Interviewer: The starting design is a nanobody against a DUF3768 domain-containing protein from Neorhizobium galegae.

Target: MRTVAFLKIGNRGLVTPLKRPLCRQAVPQKGDDRMPDQYLKLNDTFRKFFHPSLGDLELAGRVADLGASEIRAVVAQLVATEQFDSDEHDAGTIRHGGENIRWKIEHFVDRSRDCYADPSMRGFRVLTIFHAYDA

Starting nanobody: QVQLVETGGGSVQAGDSLTLSCAASERSSSLIMEGWYRQVPGKEREPVAALFVDINIKNYADSVEGRFTISRDNAKNTMYLRMSSLKPEDTAVYYCAAWILLSKAKFSFYWGQGTQVTVSS

The predicted pose of the binder on its target:
């Protein structure tokens, strides 16, 4: 399967469709009968508050060239949305200027982004906003 | 480069009201979001309220919804958190914060230094 022609290169360019394997060091902690919805709750918390201890925001592709006024309009829809592309609230689509703007949350063990986190971990989130064509 | 200064913290009794202020050192046309966060010793810093600029969208943590109100006075470049019906569990250091779009896809997040709120039963 080869469905995406672009690579993520941080804030300068294309969104990559890479998925890193889970690290062996991802371990449960006290309270490991955790709520199945903790992943969803923290996704919503990060999206609604941009809590910096939970993660970072990134703009990629053509979205990175938008000015602050346009980014505020996109963010307004992102934080207010009740429509999602996944039941876990880690992806969605927004209409802006007649085009589709997409967003996704990637969940890592920590700020290094070396390893994807188990959904039960608090971890570190990266919310990326990108143009649907750049996907 | 943007400095945020909280004022208005203090000690009050349960049921009282208190208003926090957050003054920014300069107005930024690239301001995306402002918010209040709080931290109890030994716990993670948690969101309290967020205000998204231009469209006046406000989000509140469940624990404070209905009791706290975030607002902004654009002329004074100052954000407020009006806290009513305060409870001992609202005791924390309160931080204001802002997300600013710096340049090509780069955000910067600025914290204030924090102000203590203590609510006695």
């Amino acid at each position: 399967m080869r469905t995406v022609a672009f690579l993520k290169i941080g804030n300068r360019g294309l969104v990559t469709p890479l998925k890193r394997p889970l690290c062996r060091q991802a371990v449960p902690q006290k309270g490991d009968d955790r709520m199945p919805d903790q992943y969803l709750k923290l996704n919503d918390t990060f999206r609604k508050f941009f809590h910096p201890s939970l993660g970072d925001l990134e703009l990629a592709g053509r979205v990175a060239d938008l000015g602050a006024s346009e980014i505020r309009a996109v963010v307004a829809q992102l934080v207010a949305t009740e429509q999602f592309d996944s039941d876990e609230h880690d992806a969605g689509t927004i209409r802006h200027g007649g085009e589709n703007i997409r967003w996704k949350i990637e969940h890592f063990v920590d700020r290094s982004r070396d390893c994807y986190a188990d959904p039960s971990m608090r971890g570190f989130r990266v919310l990326t906003i990108f143009h649907a064509y750049d996907a | 480069q943007v400095q945020l200064v909280e004022t208005g913290g203090g000690s009050v009794q349960a049921g009282d009201s208190l208003t926090l202020s957050c003054a920014a050192s300069e107005r930024s046309s690239s301001l995306i979001m402002e918010g209040w966060y709080r931290q109890v010793p030994g716990k993670e810093r948690e969101p309290v309220a967020a205000l998204f600029v231009d469209i006046n969208i406000k989000n509140y943590a469940d624990s404070v919804e209905g009791r706290f109100t975030i607002s902004r006075d654009n002329a004074k470049n100052t954000m407020y958190l009006r806290m009513s019906s305060l409870k001992p569990e609202d005791t924390a250091v309160y931080y204001c914060a802002a997300w600013i779009l710096l340049s090509k896809a780069k955000f910067s997040f600025y914290w204030g230094q924090g102000t203590q709120v203590t609510v006695s039963s």

With each chain numbered sequentially, rather than by an antibody scheme, how does the nanobody sit?

Designer: Its CDR1 and CDR2 loops meet the target helix carrying Arg72, Val75 and Val79. CDR2 and the framework surround target Lys48 through Pro52, while CDR3 covers target Leu57, Leu59 and Ile71. Every structure and outcome here is computed, with no experimental confirmation.

Interviewer: Consider K104Y in CDR3, where the lysine forms a salt bridge with target Asp65. Does it raise, lower or preserve predicted binding?

Designer: It preserves it. Tyr104 finds no stable partner, and binder Glu44 stops packing against target Arg122. The salt bridge appears dispensable, as exposed ion pairs often are. The starting design stays.

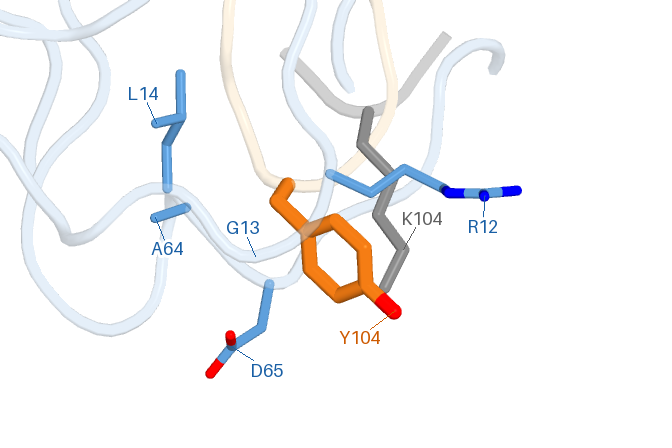
K104Y near target Ala64 and Asp65, with the old side chain gray, the new one orange and target residues blue. Throughout, dashed lines are the polar contacts of just the one model drawn; the text goes by what most predictions agree on, which may be fewer bonds.

Interviewer: In CDR2, Phe52 rests against target Lys48, Phe50, Val75 and Val79. What is the net effect of F52K?

Designer: A large loss in predicted binding, so Phe52 stays. The lysine hydrogen-bonds to the backbone of target Lys48 and touches Val79, but loses Phe50 and Val75. Binder Asn59 also loses its hydrogen bond to that backbone. A flexible, charged chain is probably a poor substitute for a ring in this largely hydrophobic pocket.

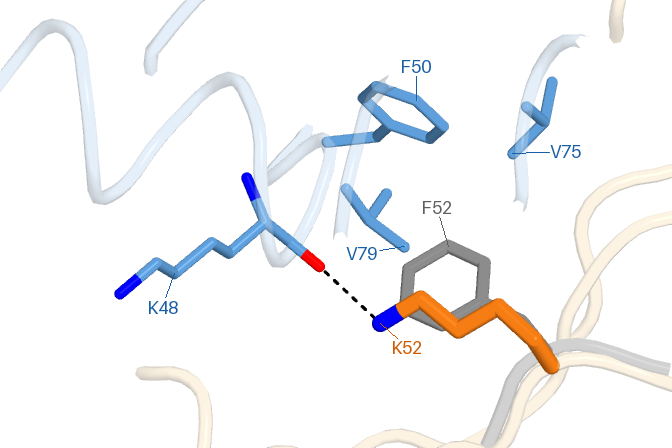
F52K among target Lys48, Phe50, Val75 and Val79.

Interviewer: Ser29 in CDR1 hydrogen-bonds through its backbone to target Arg72. Verdict on S29I?

Designer: Neutral in the prediction, and not kept. Ile29 makes the same bond, which plausibly survives because it needs nothing from the side chain.

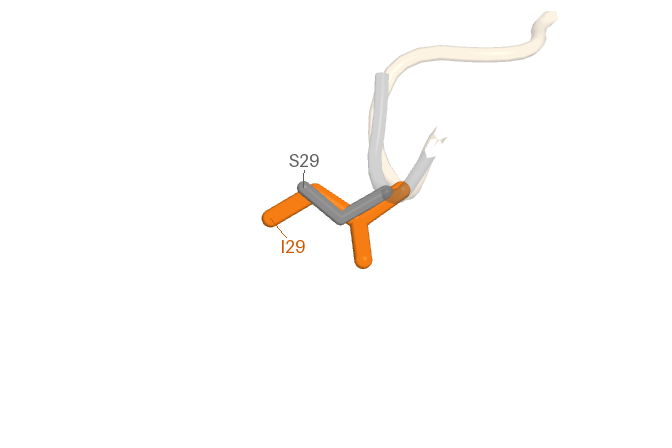
S29I, with no target residue close enough to be drawn.

Interviewer: Phe107 in CDR3 lies against target Leu57, Leu59 and Ile71. Is the effect of F107W on predicted affinity enhancing, neutral or detrimental?

Designer: Neutral, so it is set aside. Tryptophan touches the same residues. This hydrophobic patch seems to have room for a larger ring without rewarding it.

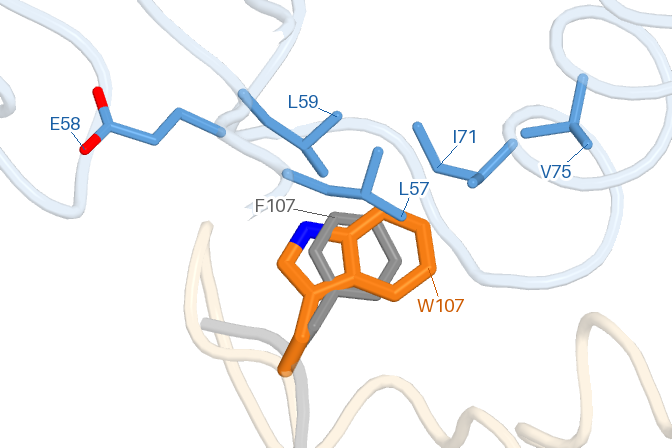
F107W beside target Leu57, Leu59 and Ile71.

Interviewer: Is F107M, replacing that same phenylalanine, an upgrade over the best design so far?

Designer: No, it's a sideways move for predicted binding, and Phe107 remains. Methionine holds the two target leucines but lets go of Ile71. Together, these mutants suggest that hydrophobic cover matters more here than exact shape.

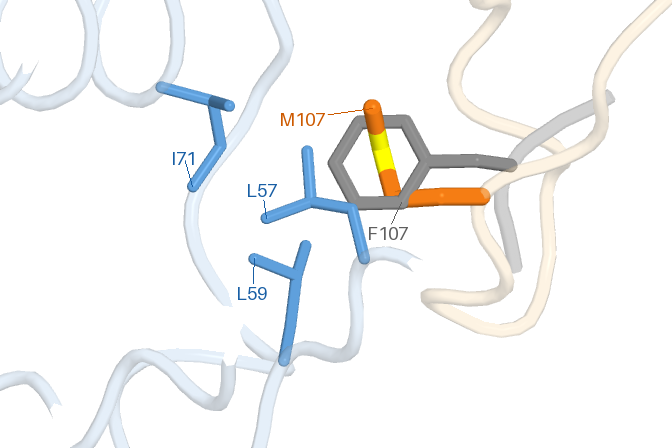
F107M with target Leu57, Leu59 and Ile71.

Interviewer: Ile55 in CDR2 touches target Ala76. Does binding survive I55Q intact?

Designer: Yes, and it is predicted to improve, making this the best design so far. Gln55 still touches Ala76, while binder Phe52 loses target Lys48 and binder Ile57 loses target Val79. Those contacts don't explain the gain. Perhaps a polar side chain suits a partly exposed position better.

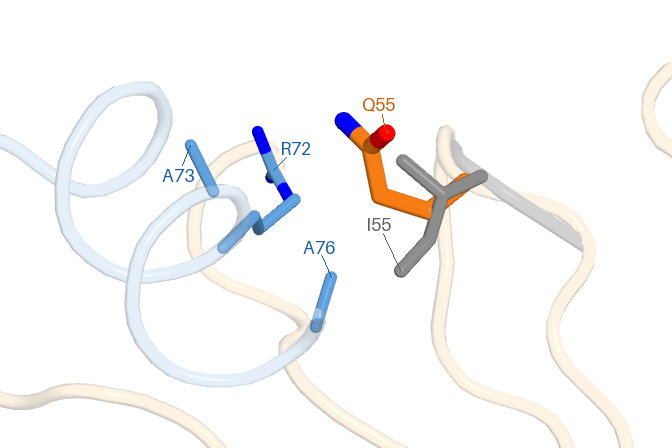
I55Q near target Arg72, Ala73 and Ala76.

Interviewer: Next door, binder Asp54 packs against target Arg72 and forms a salt bridge with it. Does D54E raise, lower or preserve predicted binding?

Designer: It preserves what the I55Q design has, and is not adopted. The longer glutamate keeps the salt bridge but gives up the packing, and binder Phe52 regains target Lys48. Either acid seems able to pair with the arginine.

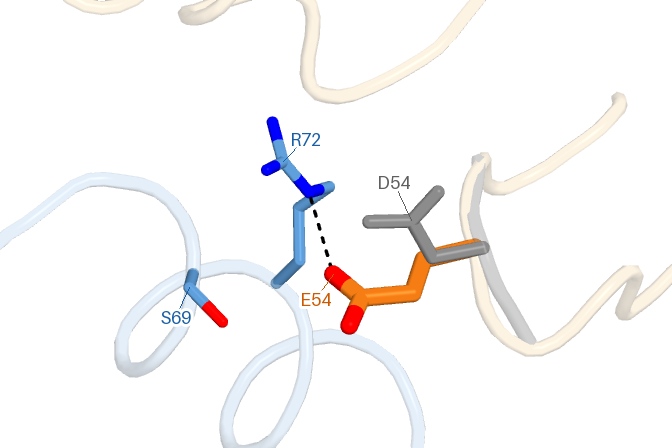
D54E near target Ser69 and Arg72.

Interviewer: Ala50 in CDR2 sits against target Phe49. What is the net effect of A50Y on the best design so far?

Designer: A large predicted loss in binding, so the alanine stays. Tyr50 still touches Phe49, but its surroundings rearrange. Binder Pro47, Phe52 and Trp99 lose target His51, Phe50 and Leu57, respectively, and new contacts elsewhere don't compensate. The likely reason is crowding: a bulky ring wedged where a methyl group fits.

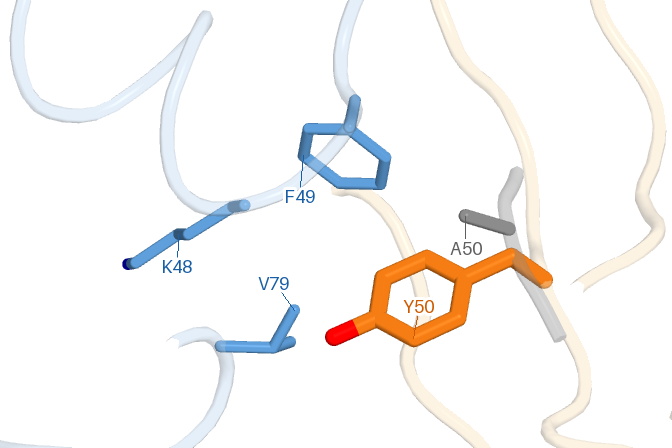
A50Y with target Lys48, Phe49 and Val79.

Interviewer: Ser30 in CDR1 only grazes target Ala68 and Arg72. Verdict on S30T?

Designer: Predicted to be neutral, and left behind. Threonine, with its extra methyl, settles against Ala68, while binder Ile57 loses target Ala76. A small contact at the rim apparently adds little.

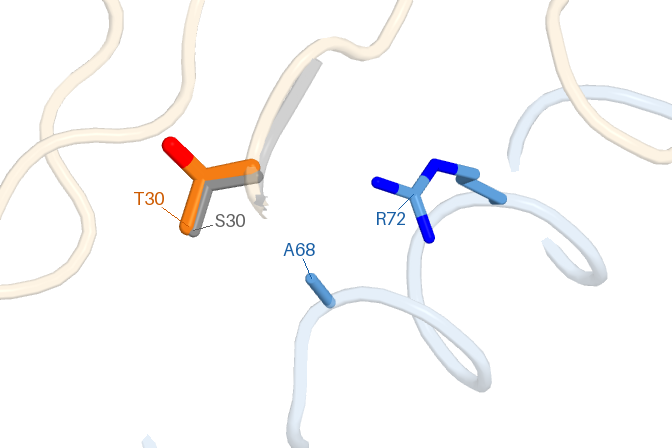
S30T near target Ala68 and Arg72.

Interviewer: In the best design so far, binder Phe52 contacts target Phe50, Val75 and Val79. How would you classify F52W?

Designer: Detrimental to predicted affinity, so it is dropped. Tryptophan keeps those partners, but binder Leu31 loses its backbone hydrogen bond to target Arg72, and binder Ile32 shifts from target Val75 to Arg72. The larger ring may fit only by displacing CDR1.

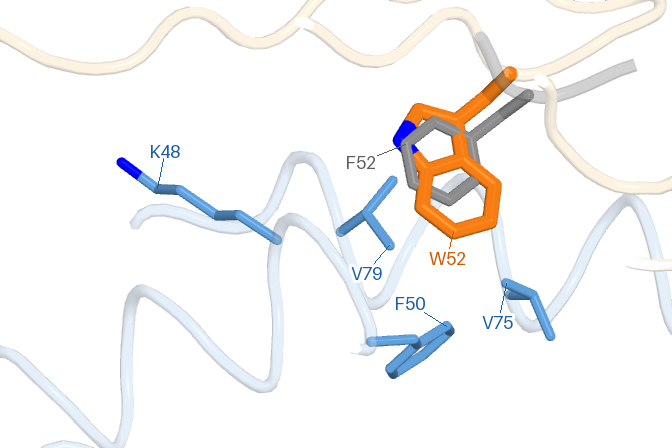
F52W among target Lys48, Phe50, Val75 and Val79.

Interviewer: Is F52L, at that same site, an upgrade?

Designer: No, it's a downgrade for predicted binding, and also dropped. Leucine touches target Val75, Ala76 and Val79 but misses Phe50, and binder Trp99 loses target Leu57. Hydrophobicity alone seems insufficient. With lysine, tryptophan and leucine all behind, the pocket appears to prefer a ring of phenylalanine's size.

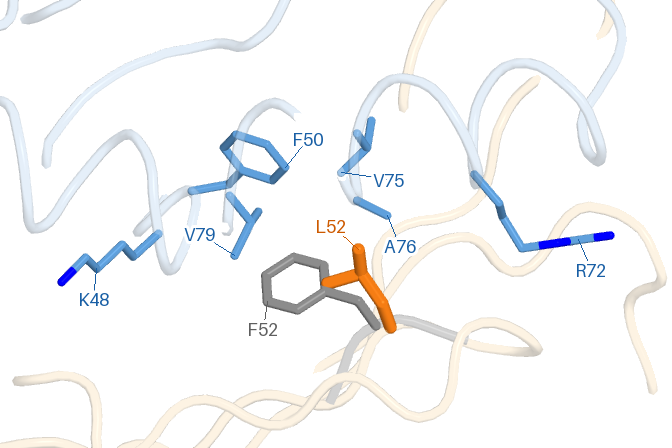
F52L with target Phe50, Val75, Ala76 and Val79.

Interviewer: Phe109 in CDR3 leans on target Pro52. Does binding survive F109H intact?

Designer: Yes, and the prediction improves. It joins I55Q in the best design so far. His109 keeps the proline contact, binder Trp99 gains target Asp56, and binder Phe52 and Ile57 recover target Lys48 and Val79. The smaller, more polar ring may let the surfaces settle together, though that is an inference.

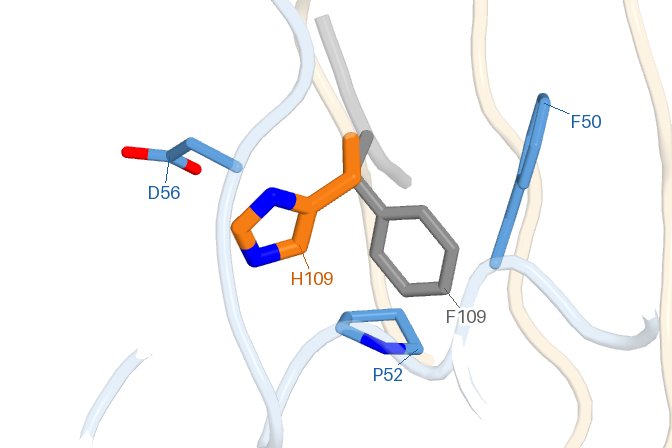
F109H near target Phe50, Pro52 and Asp56.

Interviewer: Trp99 in CDR3 now hydrogen-bonds to the backbone of target Phe50 and packs against Phe50, Pro52, Asp56 and Leu57. Does W99Y raise, lower or preserve predicted binding?

Designer: It preserves it, and Trp99 stays. Tyrosine keeps only the packing against Phe50 and Leu57. However, binder His109 takes over the bond to the Phe50 backbone, and binder Asn59 gains one to the backbone of target Val79. These may offset the losses, which include binder Met33's contact with target Phe50.

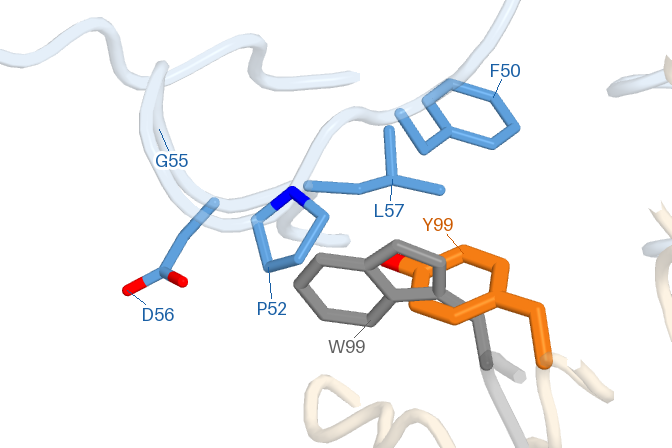
W99Y with target Phe50, Pro52, Asp56 and Leu57.

Interviewer: Val53 in CDR2 touches target Arg72. What is the net effect of V53Y?

Designer: No net effect on predicted binding, so valine remains. Tyrosine also lies against Arg72. Aromatic rings can interact favorably with arginine, but this one gains no new partner, and its extra bulk may mostly face solvent.

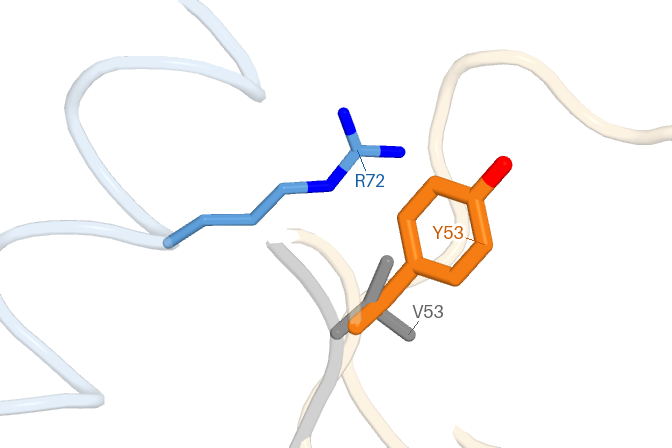
V53Y beside target Arg72.

Interviewer: Leu101 in CDR3 contacts target Ala68 and Ile71. Verdict on L101I?

Designer: Neutral as modelled, and not carried forward. Isoleucine keeps Ile71 and loses Ala68, suggesting that the alanine contact contributes little.

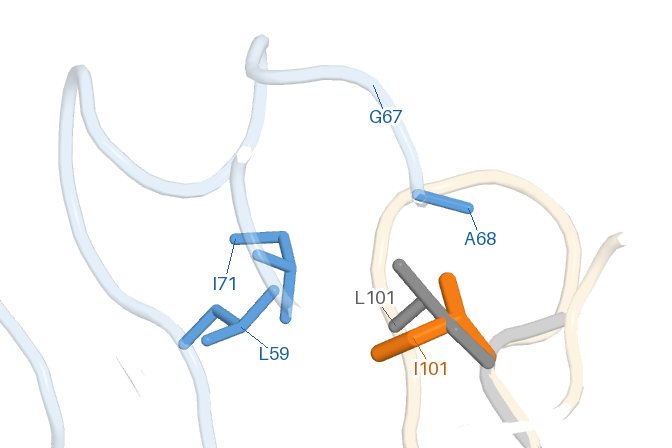
L101I near target Leu59, Ala68 and Ile71.

Interviewer: Which design is best overall?

Designer: The one carrying I55Q and F109H. Its predicted binding is far better than the starting design's, and its interface is modelled with confidence.

Final nanobody: QVQLVETGGGSVQAGDSLTLSCAASERSSSLIMEGWYRQVPGKEREPVAALFVDQNIKNYADSVEGRFTISRDNAKNTMYLRMSSLKPEDTAVYYCAAWILLSKAKFSHYWGQGTQVTVSS

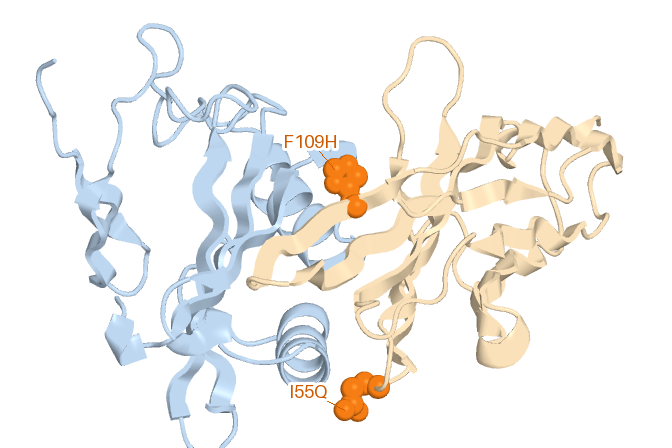
The final complex, with the target pale blue, the binder pale orange and the side chains changed by I55Q and F109H as orange spheres.

Interviewer: So what does this target want from a binder?

Designer: The predictions favor a close fit around target Phe49, Phe50, Val75 and Val79, with phenylalanine at binder position 52 and a small residue, alanine, at 50. Binder Tyr37, Arg45 and Asn59 hydrogen-bond to the target backbone nearby, though no mutant probes them.

Target Arg72 pairs with either acid at binder position 54, alongside backbone bonds from CDR1. The surface around target Leu57, Leu59 and Ile71 accepts varied hydrophobic side chains at binder positions 101 and 107, and position 99 takes tryptophan or tyrosine. The predicted gains come from more polar residues that keep their contacts: glutamine at 55 against target Ala76, and histidine at 109 against target Pro52.

The predictions argue against bulk at binder position 50, and against a charged, aliphatic or oversized side chain at 52. They give little reason to enlarge residues at 29, 30, 53 or 104.